# Swapping side chains in an antibody Fv against a Nosema Trm112p-like protein

The target is the Trm112p-like protein from Nosema: MKPFLLGILKCKHCPFTSQLDLEVEEVKELDECFSLDVMKKEEIIRKIVKGFKINEFTEEDIKEYLERDNEKVSKLLFGTDVVKGRVTCMDCKVVYPIEDSILDTVDTK

The starting Fv, numbered sequentially along VH and along VL: VH: EVQLVESGGGLVQPGGSLRLSCAASGFTFSNYLMTWVRQAPGKGLEWVSVITLEDNTYYADSVKGRFTISRHNSKNTLFLQMNSLRAEDTAVYYCARSADGTTLEVWGQGTTVTVSS VL: DIQMTQSPSSLSASVGDRVTITCRASQSIGEFLNWYQQKPGKAPKLLIFAASFLATGAPSRFSGSGSGTDFTLTISSLQPEDFATYYCQQGLDPRATTFGQGTKLEIK

Predicted starting complex, target first:
């Protein structure tokens, strides 16, 4: 699952909210970024950084990305793959597992 | 430079077997899901199969039970074993690289399979 | 399986025209839609992913939009190299992905 997708995912049960949290268990770095496009959604970027539990990301990194660009943030969004983890809807508490790089949105409980 | 090169296509009779190979270079092969897509003459694209990082395999219904996808990560090679071939399996077969299993970022040039009497 | 229906199946346009191609999914796929360009005798090439994100190396005259079931690929000013067949693909389930039938774009 690519981290930027957290900004476009929606809970099947909660169509009016996008309060989704990411928890990462296993990652792989991609050899190249999928896109040079820019995601200017601060709340989503902060949730992604939190989900990866990366202590090396600073407020300046996020500010720099939002204003122009930041290589560290761009690589996280478009050059990293979540191999194993989960996405949780914070409203209804449904869990969407990530296994084998596949986010399972088809058969949730 | 990232490259995928298919080989092993050819002419085969109905009921026959053929093994396709896809040689990968320029990237960390074991970090990507690998996919086969086919295109019959004058037709659109049809997804065939995917193999995951943990070697789980999934198939289109049209090939399930007849085709087997596999990979050798140490040799950077993807395979498609095709058994019980039918006329409707006639197509150009492409291998493709994906980080998510559906977005096909890199494609090979294809290899042609013709199933004919 | 999720069926993907493209419209039109073919169209003719002139260099410089604004071109719009549509794709409809048989059920909601969110924004999990990809677009590919294929020139005759060549492999397909990724153009747009996640409905609206431009793939690395794709020209900025290409844009994508849509969510749910209805999606659009737009070429803002058609160039000679854009005459090709375009395919949409649903990416909701990587274990059963499907393509549209294709839209052939020809020079007028």
């Amino acid at each position: 699952m690519k981290p930027f997708l957290l900004g476009i995912l929606k809970c099947k049960h909660c169509p009016f909210t996008s309060q989704l949290d990411l928890e990462v268990e296993e990652v792989k770095e991609l050899d190249e970024c999928f896109s040079l496009d820019v995601m200017k959604k601060e709340e989503i970027i902060r949730k992604i950084v939190k989900g990866f539990k990366i202590n090396e990301f600073t407020e300046e990194d996020i500010k720099e990305y939002l204003e122009r660009d930041n290589e560290k943030v761009s690589k996280l969004l478009f050059g990293t793959d979540v191999v194993k983890g989960r996405v949780t809807c914070m409203d209804c508490k449904v869990v969407y597992p990530i296994e084998d790089s596949i986010l399972d949105t088809v058969d949730t409980k | 430079e990232v490259q995928l090169v298919e080989s092993g296509g050819g002419l085969v009779q109905p009921g026959g077997s053929l093994r396709l190979s896809c040689a990968a270079s320029g990237f960390t092969f074991s970090n990507y899901l690998m996919t086969w897509v086919r295109q019959a003459p004058g037709k659109g694209l049809e997804w065939v199969s995917v193999i995951t990082l943990e070697d789980n395999t999934y198939y289109a219904d049209s090939v399930k039970g007849r085709f087997t996808i596999s990979r050798h990560n140490s040799k950077n090679t993807l395979f498609l074993q095709m058994n019980s071939l039918r006329a409707e399996d006639t197509a150009v077969y492409y291998c493709a690289r994906s980080a998510d299993g559906t977005t096909l970022e890199v494609w090979g040039q294809g290899t042609t399979v013709t199933v004919s009497s | 399986d999720i069926q993907m229906t493209q419209s039109p199946s073919s169209l003719s346009a002139s260099v410089g025209d604004r071109v719009t191609i549509t794709c409809r999914a048989s059920q909601s796929i969110g924004e999990f839609l990809n677009w590919y360009q294929q020139k005759p005798g060549k492999a397909p090439k990724l153009l747009i992913f996640a409905a609206s994100f431009l793939a690395t190396g794709a020209p900025s005259r290409f844009s994508g939009s849509g969510s749910g079931t209805d999606f659009t690929l737009t070429i803002s000013s058609l160039q000679p190299e854009d005459f090709a067949t375009y395919y949409c693909q649903q990416g909701l389930d990587p274990r059963a992905t499907t393509f549209g039938q294709g839209t052939k774009l020809e020079i007028k």

Nothing here has been made or tested in a laboratory, so the structures and binding effects are all predictions.

## VH Phe27 to Arg, VH Asn56 to Arg, VL Arg95 to Tyr

Does predicted binding survive these swaps intact? No, it weakens sharply.

In the starting design, our first baseline, VH Phe27 rests against target Asp31, VH Asn56 hydrogen-bonds to target Asp100, and VL Arg95 forms a salt bridge with target Asp104. Tyrosine cannot supply that charge, but the variant has no reliable modelled pose, so the cause is uncertain.

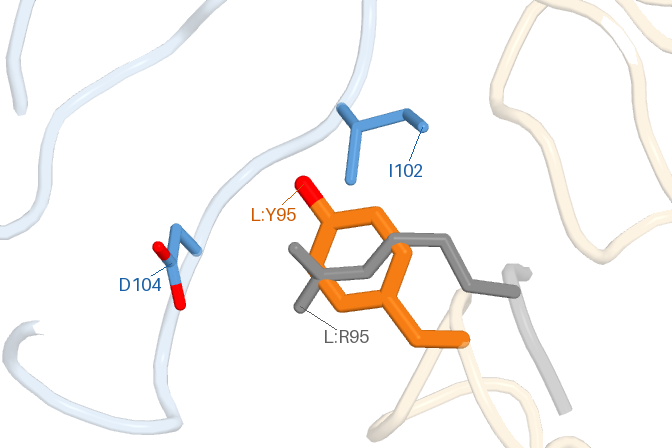
VL Arg95 (gray) to Tyr (orange), with target Ile102 and Asp104 (blue). Dashes in these pictures mark polar contacts in a single prediction; the text follows the consensus of the predictions, so the two can differ.

## VH Thr28 to His, VH Ala99 to Ser, VL Pro94 to Ala

Is this version predicted to bind better than the baseline? Yes, and it becomes the new baseline.

In CDR-H3, Ser99 trades alanine's contact with target Leu30 for a hydrogen bond to target Lys2. VH His28 keeps the hydrogen bonds to target Asp31 and adds packing, while VL Ala94 touches target Ile102 as proline does. The serine hydroxyl plausibly helps, though no swap is isolated.

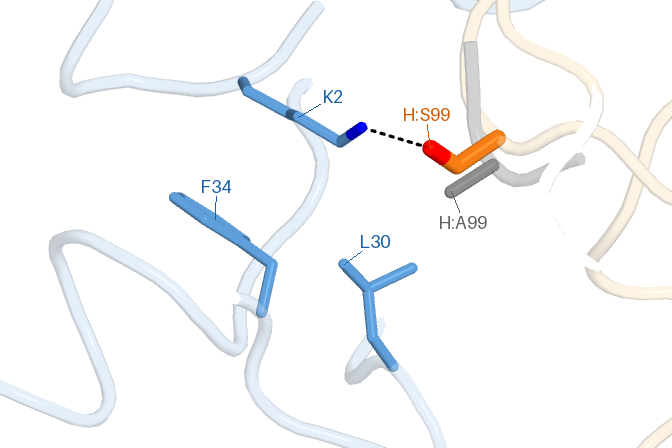
VH Ala99 to Ser, with target Lys2, Leu30 and Phe34.

## VH His28 to Tyr, VH Asp100 to Glu, VL Phe49 to Asn

Are these swaps likely to make the binder stickier? No, it is predicted to be less sticky.

The small, polar VL Asn49 only grazes target Phe4, where phenylalanine packs. VH Tyr28 loses the side-chain hydrogen bond to target Asp31. The longer VH Glu100 reaches target Lys2, but VH Ser99 loses its bond to that lysine. The baseline stays.

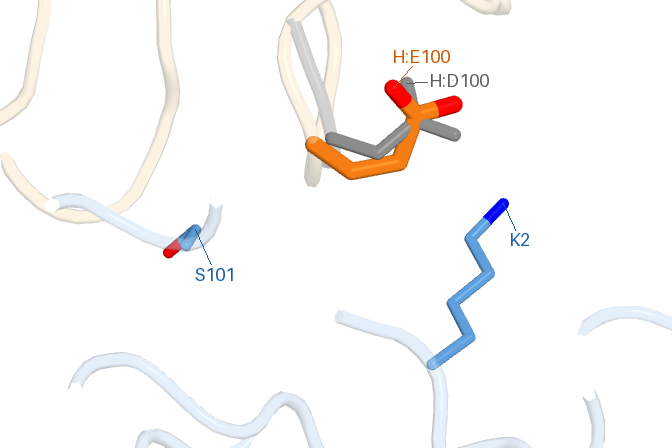
VH Asp100 to Glu, with target Lys2 and Ser101.

## VH Asp100 to His, VL Phe49 to Leu, VL Leu92 to Arg

Does modelled binding hold up this round? No, it falls steeply.

In the baseline, VH Asp100 brushes target Lys2, VL Phe49 meets target Phe4, and VL Leu92 lies against target Thr105 and Val106. Arginine may suit that partly nonpolar patch poorly, but no dependable pose emerges to show it.

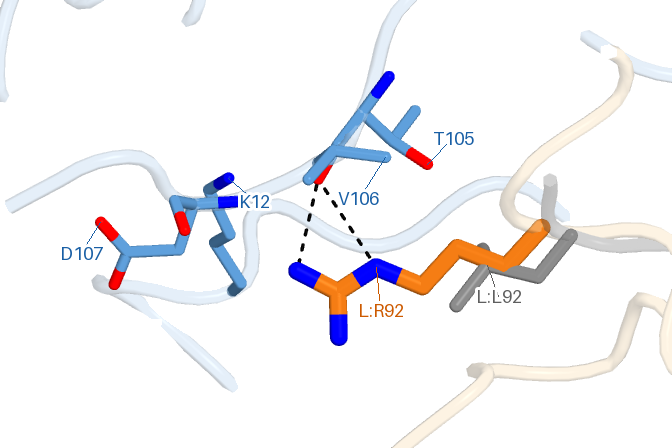
VL Leu92 to Arg, with target Lys12, Thr105, Val106 and Asp107.

## VH Phe27 to Leu, VH Thr52 to Ser, VL Ser28 to Gly

Should we expect a better binder from these smaller residues? No, the prediction is far poorer, with no clear placement on the target.

Serine keeps the hydroxyl of VH Thr52, which bonds to and packs against target Asp100, but lacks its methyl group. VH Leu27 removes the ring beside target Asp31. VL Ser28 has no steady contact to lose, making the VH swaps likelier causes.

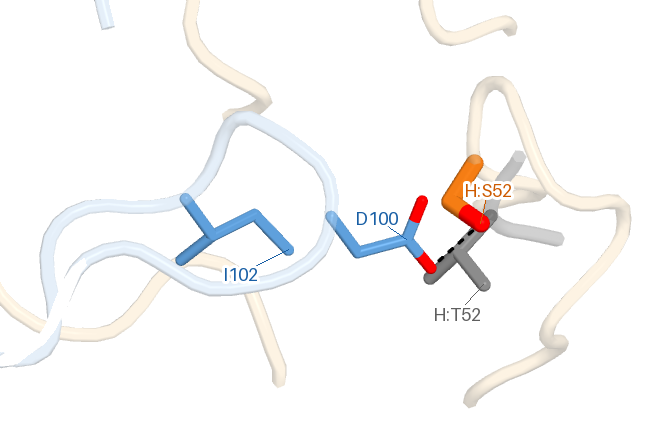
VH Thr52 to Ser, with target Asp100 and Ile102.

## VH Leu33 to Phe, VL Arg95 to Gly

Is this pair likely to tighten the hold? No, predicted binding is much weaker, and the pose is uncertain.

VH Leu33 contacts target Ile102, while VL Arg95 pairs with target Asp104 and Asp107. Glycine removes the charge facing this acidic patch and may also loosen CDR-L3.

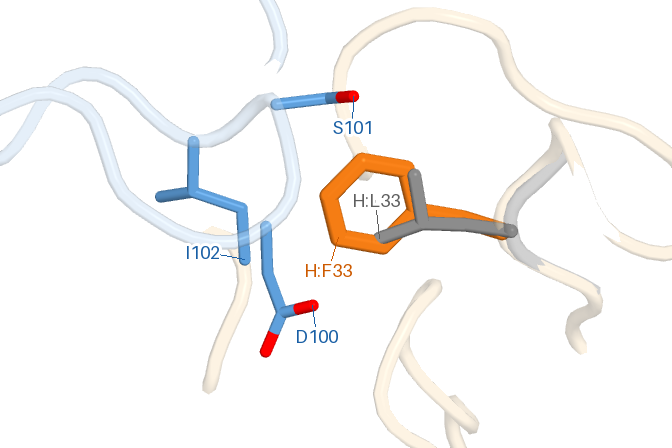
VH Leu33 to Phe, laid onto the earlier design's pose, with target Asp100, Ser101 and Ile102.

## VH His28 to Thr, VH Leu33 to Ala

Does predicted binding come through these CDR-H1 swaps unharmed? No, it drops greatly, leaving no trustworthy pose.

Threonine already hydrogen-bonds to target Asp31 in the starting design. Suspicion therefore falls on VH Ala33, probably too short to replace leucine against target Ile102.

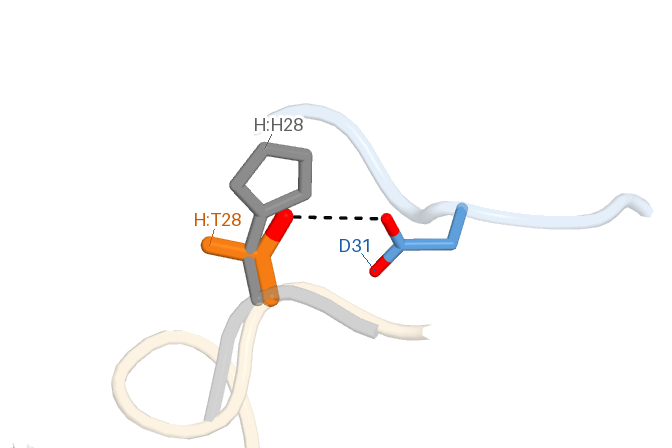
VH His28 to Thr, with target Asp31.

## VH Phe27 to Tyr, VH Asp100 to Tyr, VL Phe53 to Val, VL Ala94 to Met

Does this version beat the baseline in the predictions? No, it is far poorer.

Valine removes the CDR-L2 ring that lies against target Phe4, Ile8 and Val38. The other swaps add bulk: VH Tyr27 near target Asp31, VH Tyr100 near target Lys2, and VL Met94 near target Ile102. Without a settled pose, lost packing and crowding both remain possible.

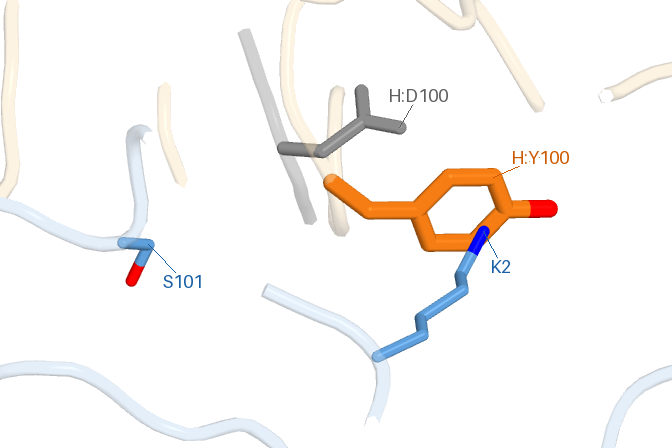
VH Asp100 to Tyr, laid onto the earlier design's pose, with target Lys2 and Ser101.

## VH Ser30 to Gln, VH Asp100 to Phe

Might these swaps make the binder stickier? No, it is predicted to be far less sticky and cannot be placed reliably.

VH Ser30 has no steady contact, and VH Asp100 only skims target Lys2, Ser101 and Ile102, so the contacts explain little. A negative charge near the lysine may matter even without close contact.

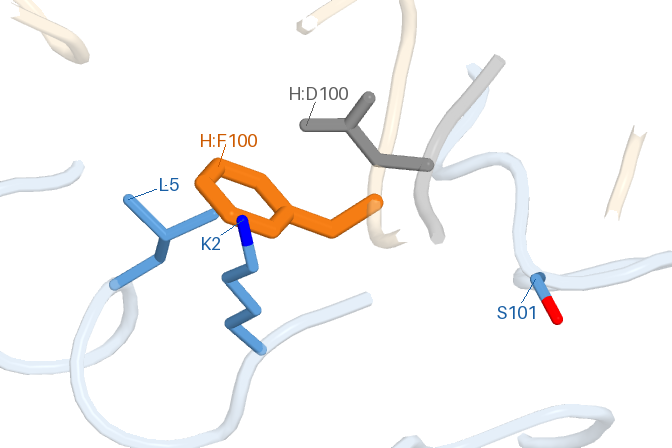
VH Asp100 to Phe, laid onto the earlier design's pose, with target Lys2, Leu5 and Ser101.

## VH His28 to Thr, VL Phe49 to Ile

Does computed binding survive this pair? Yes, it improves, and both swaps carry forward.

The framework residue VL Ile49 packs against target Phe34 instead of Phe4, and VH Thr28 retains the hydrogen bonds to target Asp31. Elsewhere, VH Ser99 and Asp100 gain contact with target Met1, and the VH Leu53 backbone bonds to target Asp100. The smaller side chains may let the binder settle differently.

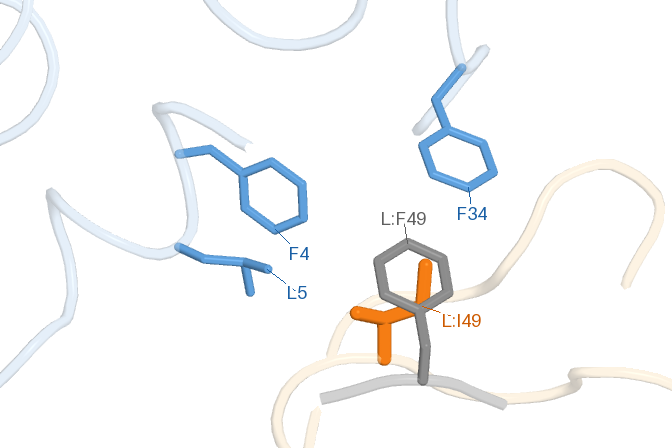
VL Phe49 to Ile, with target Phe4, Leu5 and Phe34.

## VH Leu104 to Phe, VL Phe32 to Tyr, VL Ile49 to Leu

Is this a better predicted binder than the baseline? Yes, and it takes over.

In CDR-L1, Tyr32 keeps phenylalanine's contacts with target Leu5 and Leu9 and also reaches target Met1, Ile8 and Leu103. A new hydrogen bond to the target Leu5 backbone may anchor the ring in this hydrophobic patch. VL Leu49 shifts from target Phe34 to Phe4, and VH Asp100 gains a salt bridge with target Lys2. Neither residue at VH 104 makes steady contact.

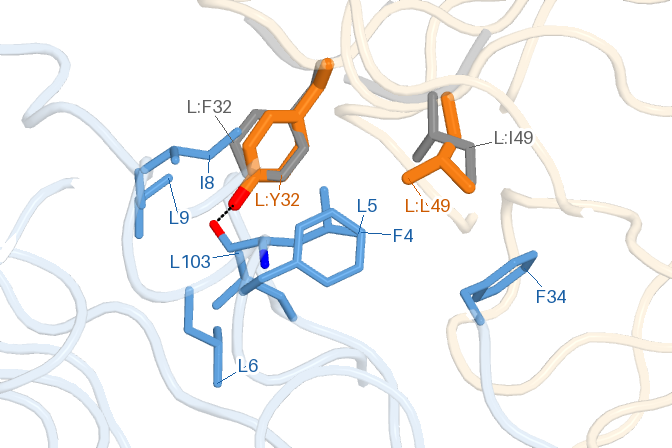
VL Phe32 to Tyr and Ile49 to Leu, with target residues including Phe4, Leu5, Ile8 and Phe34.

## VH Phe27 to Asn, VH Glu54 to His

Is a stickier binder likely this round? No, modelled binding is far weaker.

VH His54 removes a like-charge pairing with target Asp100 and adds contact with target Val83, which looks helpful. However, VH Asn27 loses the packing against target Asp31, and neighbouring VH Thr28 loses its hydrogen bonds there. Phenylalanine may be holding CDR-H1 in shape.

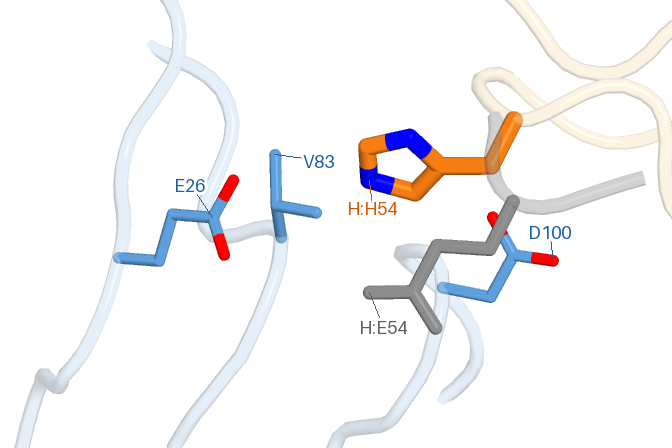
VH Glu54 to His, with target Glu26, Val83 and Asp100.

## VH Leu33 to Phe, VH Thr103 to Asp, VH Glu105 to Arg, VL Leu92 to Tyr

Does predicted binding withstand these swaps? Yes, it improves, giving a new baseline.

VH Asp103 turns simple contact with target Lys2 into a salt bridge, while VH Arg105 gives up glutamate's bridge to that lysine and stays against target Phe34. VL Tyr92 preserves the contacts with target Thr105. VH Phe33 covers target Ser101 as well as Ile102. Its acceptance here suggests that losing VL Arg95 explains the earlier setback with Phe33.

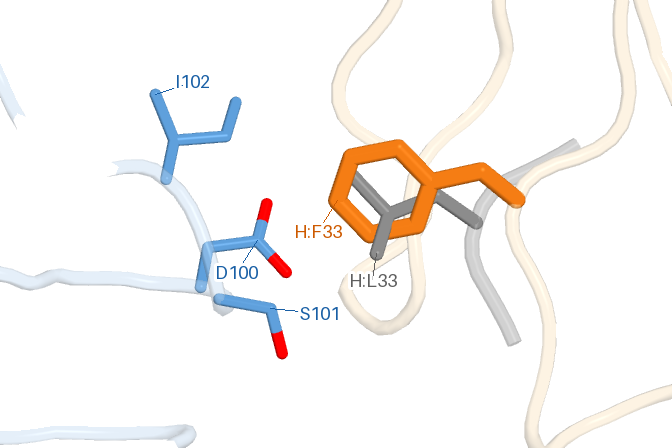
VH Leu33 to Phe, with target Asp100, Ser101 and Ile102.

## VH Thr52 to Lys, VH Leu53 to Ile, VH Arg97 to Lys, VL Tyr32 to Lys

Is this version expected to outdo the baseline? No, it is a far poorer predicted binder.

VH Lys52 replaces a hydrogen bond to target Asp100 with a salt bridge, but VH Ile53 and Glu54 lose their backbone bonds there. VH Lys97 keeps the bridge to target Glu32. VL Lys32 gives up tyrosine's packing and its bond to target Leu5, probably because a flexible, charged side chain suits that hydrophobic patch poorly.

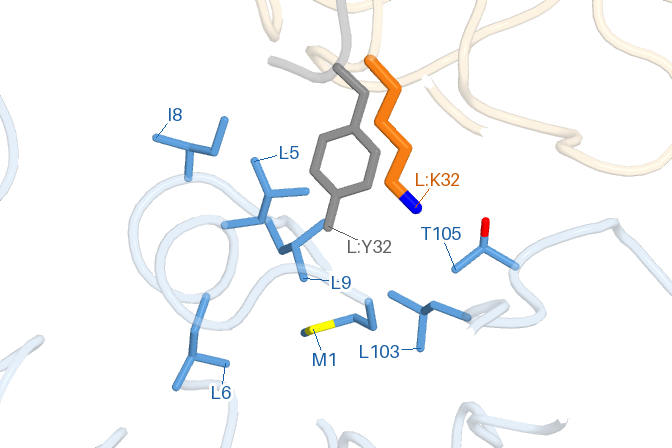
VL Tyr32 to Lys, with target residues including Met1, Leu5, Leu9 and Leu103.

## VH Leu53 to Ser, VH Glu54 to Lys, VL Asp93 to Val

Are these swaps likely to add stickiness? No, predicted binding is about unchanged, and the baseline stays.

VH Lys54 removes the like charge beside target Asp100 and bridges to target Glu26. VH Ser53 hydrogen-bonds to target Lys28 instead of packing there, and loses the backbone bond to target Asp100. VL Val93 still touches target Val106, while VL Ser67 loses its bond to target Lys10. Gains and losses may cancel.

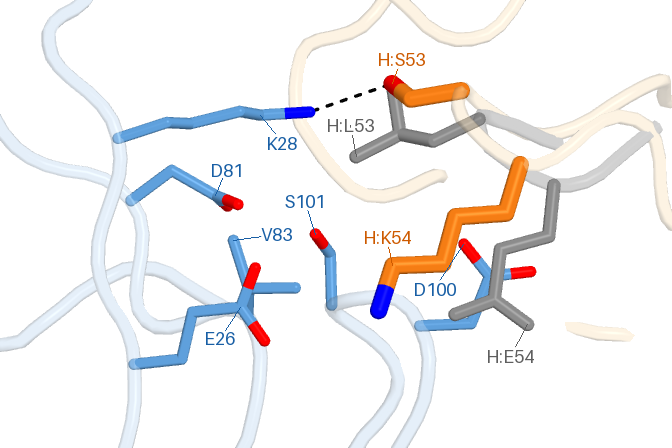
VH Leu53 to Ser and Glu54 to Lys, with target residues including Glu26, Lys28 and Asp100.

## What this target wants from a binder

The best design, predicted to bind far better than the start, comes from the round that introduces VH Asp103. It carries VH Phe33, Ser99, Asp103, Phe104 and Arg105, with VL Tyr32, Leu49, Tyr92 and Ala94.

Its sequence is: VH: EVQLVESGGGLVQPGGSLRLSCAASGFTFSNYFMTWVRQAPGKGLEWVSVITLEDNTYYADSVKGRFTISRHNSKNTLFLQMNSLRAEDTAVYYCARSSDGTDFRVWGQGTTVTVSS VL: DIQMTQSPSSLSASVGDRVTITCRASQSIGEYLNWYQQKPGKAPKLLILAASFLATGAPSRFSGSGSGTDFTLTISSLQPEDFATYYCQQGYDARATTFGQGTKLEIK

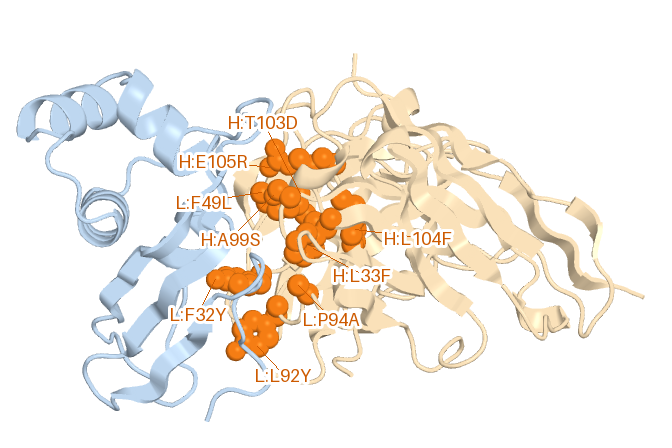
The final complex, with the target pale blue, the binder pale orange and side chains that differ from the start as orange spheres.

The predictions favor acidic and hydroxyl side chains around target Lys2, supplied by VH Ser99, Asp100, Thr102 and Asp103. For the hydrophobic surfaces, they favor VL Tyr32 against target Met1 and Leu5, an aliphatic residue at VL 49 against target Phe4 and Phe34, and a large nonpolar residue at VH 33 against target Ile102.

The target's acidic residues take hydrogen bonds or positive charge: Asp31 from VH Thr28, Glu32 from VH Arg97, Asp100 from VH Thr52, Asn56 and the CDR-H2 backbone, and Asp104 from VL Arg95.

The predictions argue against replacing VH Phe27, VH Thr52, VH Asp100 or VL Arg95, and against alanine at VH 33, lysine at VL 32 or asparagine at VL 49. Because every round combines swaps, each of these preferences remains an inference.